# An antibody against a Breznakia recombinase

The surface our antibody covers is built around a short helix, where lysines stand beside leucines, with a threonine-bearing loop on one side and a strand on the other. It belongs to a DNA invertase Pin-like site-specific DNA recombinase from Breznakia.

Here is the target: MTKIKFIAVYTHEGNGTNHLTDHEDCYAFLGAYELKYGTKNYAEKDIESEEKPQLLDLQYDMRDGLVSLVVVSELSRLATTKTELKNYLNIFKENNIGLVSLKEKIEIDFEDSIKQ

And here is the starting antibody Fv: VH: QVQLVQSGAEVKKPGASVKVSCKASGYTFTSYDITWVRQAPGQGLEWMGWILPDFGLANYAQRLQGRVTMTTDTSTSTAYMELRSLRSDDTAVYYCARIGPSPNNGNADYFDPWGQGTLVTVSS VL: DIQMTQSPSSLSASVGDRVTITCRASQSISNYLNWYQQKPGKAPKLLISAASSLQSGVPSRFSGSGSGTDFTLTISSLQPDDFATYYCQQDNVYSDTFGQGTKLEIK

The predicted pose of the binder on its target:
């Protein structure tokens, strides 16, 4: 059985309009493109907690080969240190996962990730 | 000996672009990251951004977003910083620096060593 | 972005004096703060990393302290070689911000 790939949208949606802005901005970005894959939203509800259960679920799905692209509104959603960021970049590289971060205007392997 | 050697001084007109090189030696280039910092005459240090040579990923200071591009050539152990649409207030000494590892004992990235600096003058 | 504010902007002191330079962050940065010394016409030189870790080769009269938002650099007994401008720098993955600098002049 072939696993179904999807585009992962990782958002911080605790309280306040800032986190609704994450979701709106990420999906507005994707809506400009013709996508081969569906999307799955990983939304953190408690952004003050050091526990990131949605990020942990995303990591599982990435290592399981289910994720083609990760979309975030800014890099700080994934990591607060450079070491932490590099760990995610390695996971992306090892699993052929693209990255989009809207604030920094970063697109890594974007075109391939939305088609294959 | 870890060393960063930058390209020479440049004089540019407003609207032009400049590309400064920073050649690294004495260490494994892809094991450390590179930052760029500039300093206008008589002014303080302004962080411009960093680049991760392993990933080709750069992050820029918000003020410079859209005008700056940082790249590396790992085959020559050289980092580049290009600043476009130059204005007179871009006149500065431009430094590259190696970003030290974030060791468990320090936890903070720091800039060591620094290149010698490259003066870019933007005048009509 | 995190704002870094240094105090004072300039300072005159005599050889042998104890000198203190402060740096305040607009929000907590834990101990992710570095101190640099810059002499005219030269690149900056790292003195202290992680608020208090003295870099190899830096004289022991230099020390750093603080965490959170308030940090200090102390020179316990000022020497003629210490005439320079000093910068604090917070290390944030997404914005590395320098203080505006403190120019130290020796009387």

Whether binding goes up or down is a computed prediction throughout, as are the structures, and no measurement confirms either. Numbering runs sequentially along each chain. Antibody residues are marked heavy or light, and all others are the target's.

## Heavy CDR2 and the light-chain loops

We begin with L to M at heavy position 52 and L to W at heavy position 57. The first leucine rests against target K86, the second against L89 and I106. Predicted binding is weaker, so we keep the starting design. The antibody shifts: methionine reaches L85 and L89 as well as K86, but tryptophan holds only I106, and heavy F55 leaves K86. Perhaps the new shapes disturb the loop's fit.

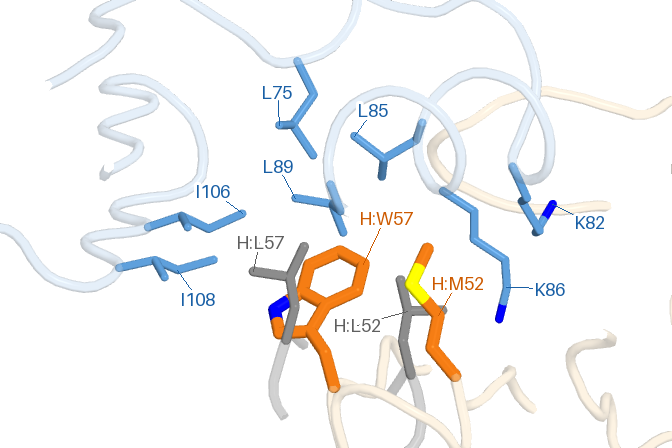
Heavy L to M at 52 and L to W at 57 near K86, L89 and I106, with old side chains gray, new ones orange and target residues blue. Only one of the repeated predictions is pictured each time, with dashes for its possible hydrogen bonds; the description keeps to bonds found in a majority of the models.

Next come W to Y at heavy position 50 and V to N at light position 93. The tryptophan touches L85, and the valine touches T81 and K82. This variant is predicted to bind worse, and we set it aside. Asparagine hydrogen-bonds to the T80 backbone, while tyrosine finds no lasting contact. One polar bond may not repay the lost nonpolar packing.

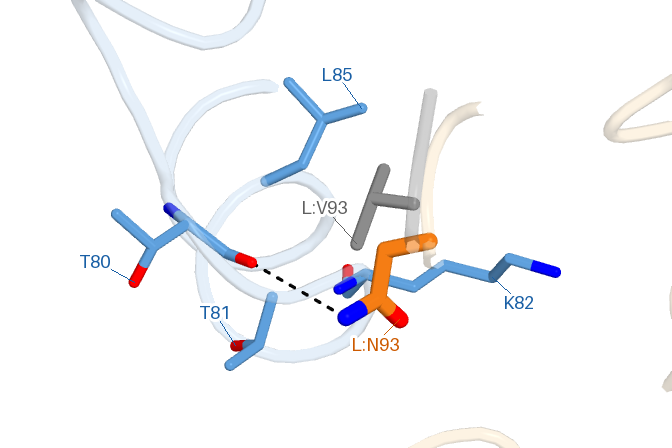
Light V to N at position 93, beside target T80, T81 and K82.

Now take A to S at heavy position 58 and Y to A at light position 32. The alanine grazes I106, and the tyrosine has no consistent partner. The pair is expected to hurt, so the starting design stands. Neither new residue holds the target, and the scattered gains and losses elsewhere offer no clear explanation.

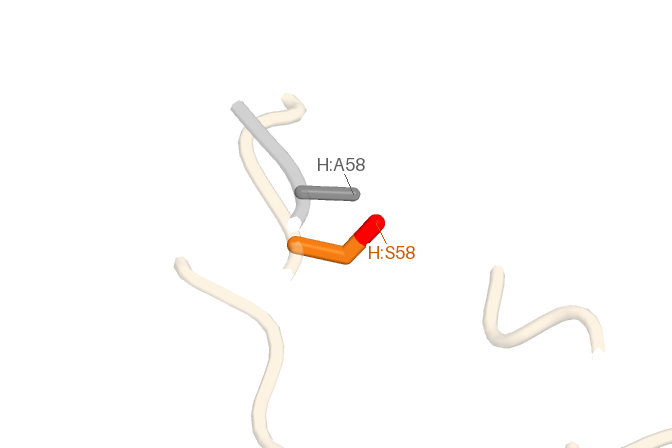
Heavy A to S at position 58, with no target residue near enough to draw.

## The CDR3 loops around target K82

Consider D to E at heavy position 109 with Y to K at light position 94. The aspartate forms a salt bridge with K82. The tyrosine lies against L75, S76 and A79, making hydrogen bonds to the backbone there. Predicted affinity increases, and this becomes the best design so far.

Glutamate, one carbon longer, keeps the salt bridge, packs against K82 and hydrogen-bonds to both the side chain and backbone of T83. The new lysine retains only S76. In the shifted pose, light Y32 meets T80 and T81, and light D91 pairs with K82. Glutamate's reach is a plausible cause, though we cannot separate the two changes.

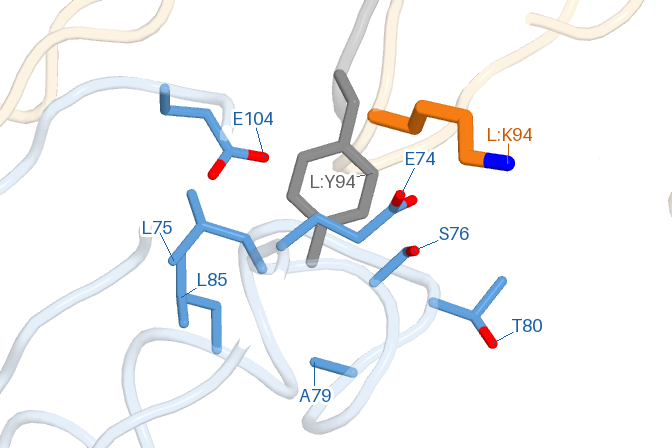
Light Y to K at position 94, with target E74, L75, S76 and A79.

## Heavy CDR2 along the helix

Heavy D54 only brushes K86, and heavy N105 has no stable contact. We try D to W at heavy position 54 and N to H at heavy position 105. Predicted binding is about the same, and neither is kept. Tryptophan leans on K93, heavy F55 regains N90, and histidine stays unengaged. The added packing apparently counts for little.

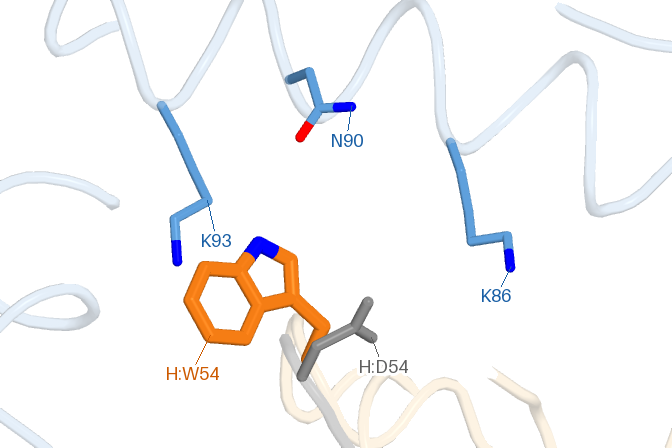
Heavy D to W at position 54, near target K86, N90 and K93.

From the same two residues, we try D to G at heavy position 54 and N to Q at heavy position 105. Predicted affinity is essentially unchanged, so we move on without them. Glycine skims K93, glutamine finds no partner, and heavy F55 again reaches N90, while light V93 loses T81. The aspartate's side chain seems dispensable.

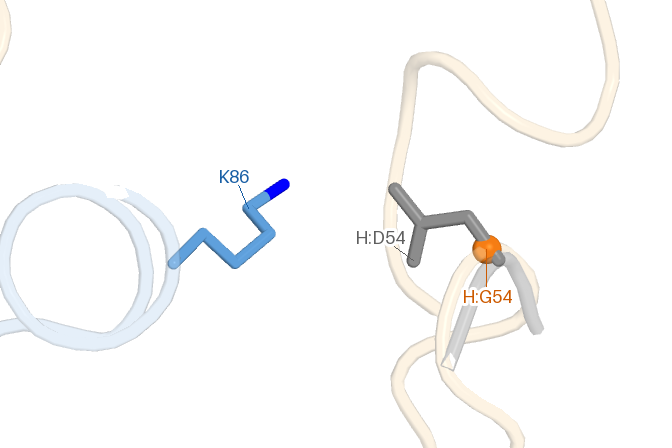
Heavy D to G at position 54, with target K86.

What about D to K at heavy position 54, paired with D to T at light position 91? The heavy aspartate has its faint contact with K86, and the light one a salt bridge with K82. Predicted binding is stronger, and both changes carry forward.

Lysine donates a hydrogen bond to N90. Threonine gives up the salt bridge, but the backbone of neighboring light N92 now bonds to K82. Either new bond could contribute. Heavy F55 also returns to N90, but it did so in both neutral variants, so that alone is an unlikely reason.

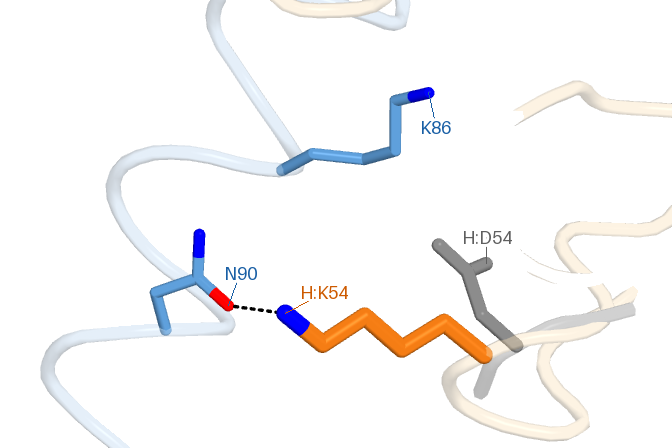
Heavy D to K at position 54, alongside target K86 and N90.

We turn to L to I at heavy position 52 and N to D at heavy position 59. The leucine sits on K86, and the asparagine just reaches E104. Predicted affinity decreases sharply, and we drop the pair. Isoleucine still touches K86, but heavy F55 no longer does, and the aspartate brings a negative charge close to E104. Repulsion and altered branching may both be costly.

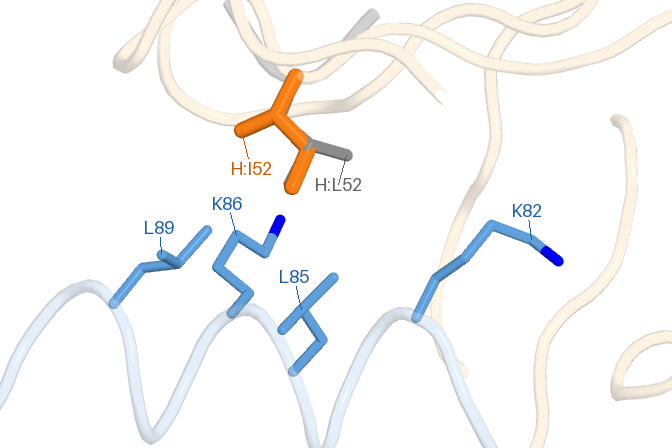
Heavy L to I at position 52, facing target K82, L85, K86 and L89.

## Light CDR3

Here the changes are N to S at light position 92 and K to A at light position 94. The asparagine's backbone bonds to K82, while the lysine touches S76 and by now forms a salt bridge with E74. The variant is predicted to bind better and becomes the best design so far. Serine preserves the backbone bond, alanine makes no steady contact, and heavy L57 loses a contact with I108. The contacts do not explain the gain, although smaller side chains might let the loop settle more easily.

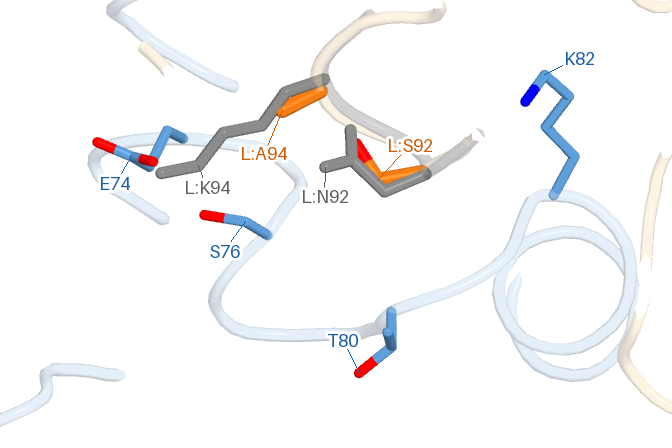
Light N to S at position 92 and K to A at position 94, with target E74, S76, T80 and K82.

## Heavy CDR1 and CDR2 around target K86 and L89

Our next variant has S to G at heavy position 31 and L to R at heavy position 57. The serine lightly touches K86, and the leucine covers L89 and I106. Predicted binding is far weaker, so neither survives. No reliable pose emerges, leaving us no contacts to read. Still, arginine would put a charge on a greasy patch, and like the earlier tryptophan it may be too large.

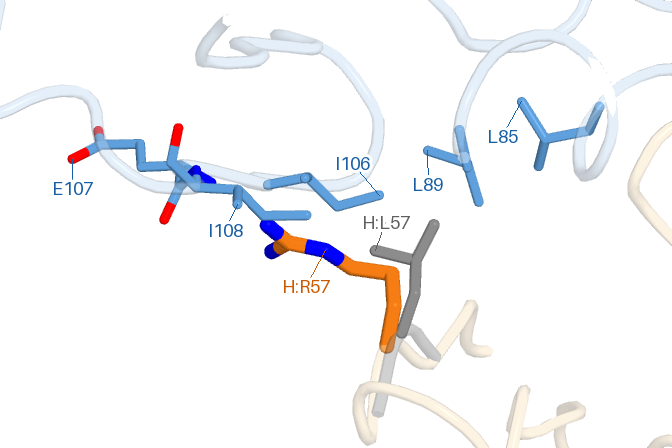
Heavy L to R at position 57, laid onto the earlier design's pose near target L89, I106 and I108.

Now we make D to Y at heavy position 33 and W to Y at heavy position 50. The aspartate forms a salt bridge with K86, and the tryptophan at this stage lies against L75 and K82. These changes are expected to hurt greatly and are discarded. The antibody cannot be placed with confidence. Losing the charge pair is a likely cause, though tyrosine at heavy 50 has now appeared in two setbacks.

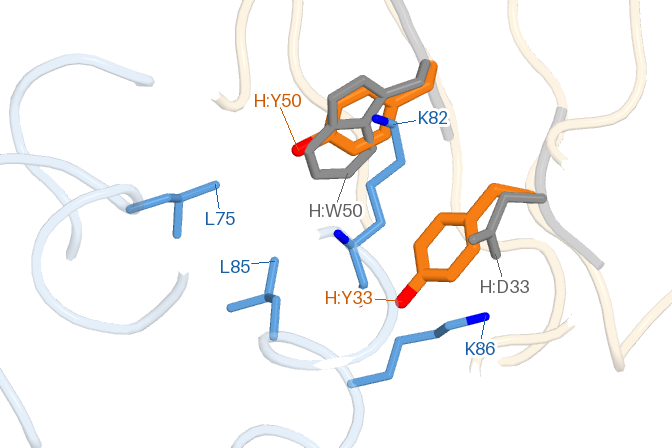
Heavy D to Y at position 33 and W to Y at position 50, overlaid on the earlier pose with target L75, K82 and K86.

Suppose we combine S to D at heavy position 31 with D to N at heavy position 33, replacing the serine that grazes K86 and the aspartate that pairs with it. Predicted affinity decreases steeply, and we keep neither. The pose is again uncertain. Asparagine has roughly aspartate's shape without its charge, which suggests that the charge matters at heavy 33 and that an acid nearby cannot stand in.

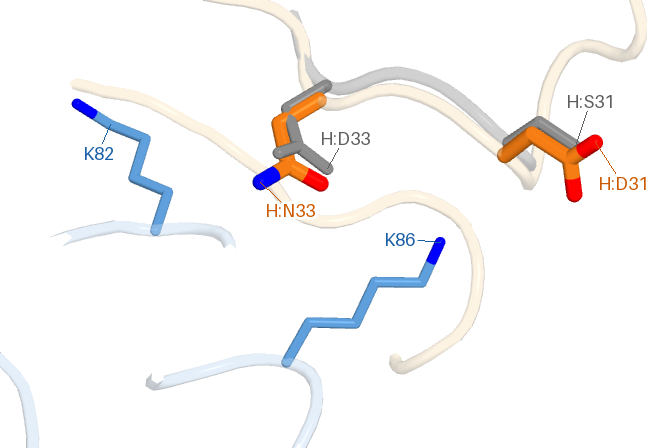
Heavy S to D at position 31 and D to N at position 33, with target K82 and K86.

Then come L to Q at heavy position 52 and P to L at heavy position 103. The original leucine contacts K86, while the proline has no regular partner. This variant is predicted to bind much worse and is left behind. Glutamine still meets K86 and the new leucine stays unengaged, but heavy D33 and heavy F55 both lose their packing on K86. All three replacements at heavy 52 coincide with heavy F55 leaving that lysine, so leucine may help position its neighbor.

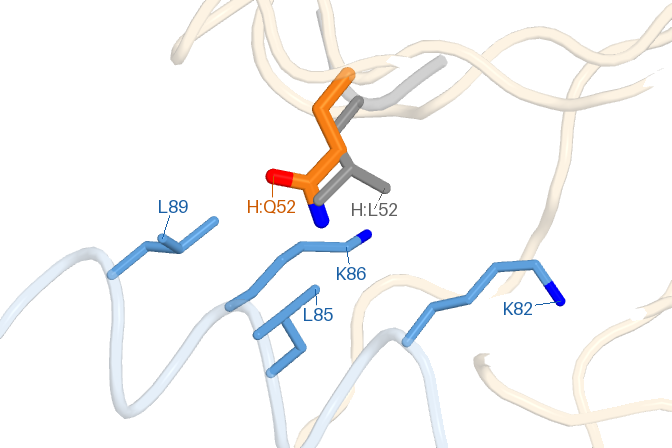
Heavy L to Q at position 52, among target K82, L85, K86 and L89.

## Heavy CDR3

Take N to G at heavy position 107 and E to H at heavy position 109. The asparagine brushes T81. The glutamate packs against T81 and K82, pairs with the charge of K82, and bonds to the backbone of K82 and T83. Predicted binding is much weaker, and the changes are rejected. Glycine still brushes T81, but histidine keeps only packing on K82. Losing the salt bridge and hydrogen bonds probably outweighs the contacts gained around the target's strand.

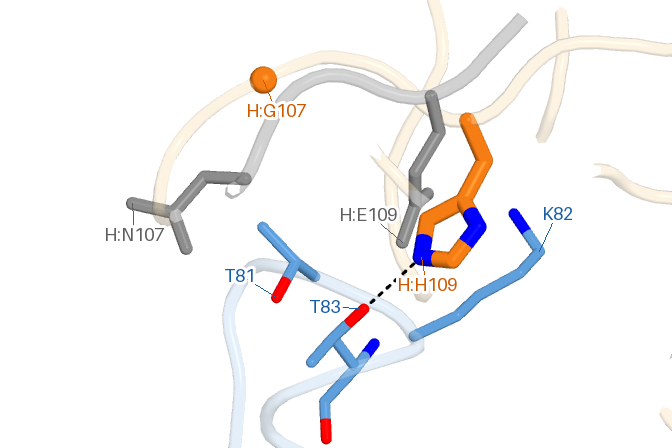
Heavy N to G at position 107 and E to H at position 109, by target T81, K82 and T83.

## The whole interface

The best design overall carries heavy K54 and E109 with light T91, S92 and A94, and it is predicted to bind far better than the start, with a confidently modelled interface.

Its sequence is: VH: QVQLVQSGAEVKKPGASVKVSCKASGYTFTSYDITWVRQAPGQGLEWMGWILPKFGLANYAQRLQGRVTMTTDTSTSTAYMELRSLRSDDTAVYYCARIGPSPNNGNAEYFDPWGQGTLVTVSS VL: DIQMTQSPSSLSASVGDRVTITCRASQSISNYLNWYQQKPGKAPKLLISAASSLQSGVPSRFSGSGSGTDFTLTISSLQPDDFATYYCQQTSVASDTFGQGTKLEIK

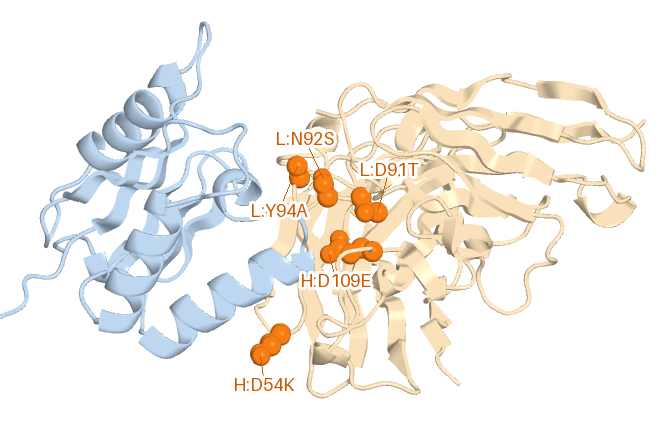
The final complex, with the target pale blue, the antibody pale orange and side chains that differ from the start as orange spheres.

So what does this target want? Since changes came in pairs, lessons about single positions are inferences. The predictions favor well-placed acids for its two central lysines: heavy D33 for K86, and heavy E109 with light D96 for K82, the glutamate also reaching the helix backbone.

Around those charges they favor nonpolar packing: heavy W50 on L75 and K82, heavy L52 and F55 on K86, and heavy L57 on L89 and I106. Light Y32 and V93 cover T80 and T81. Heavy 54 tolerates variety, with a lysine bonding to N90 in the favored design, and small side chains suffice at light 91, 92 and 94.

The predictions argue against removing the acids at heavy 33 and 109, placing a negative charge beside target E104, shrinking heavy W50, or reshaping the leucines at heavy 52 and 57.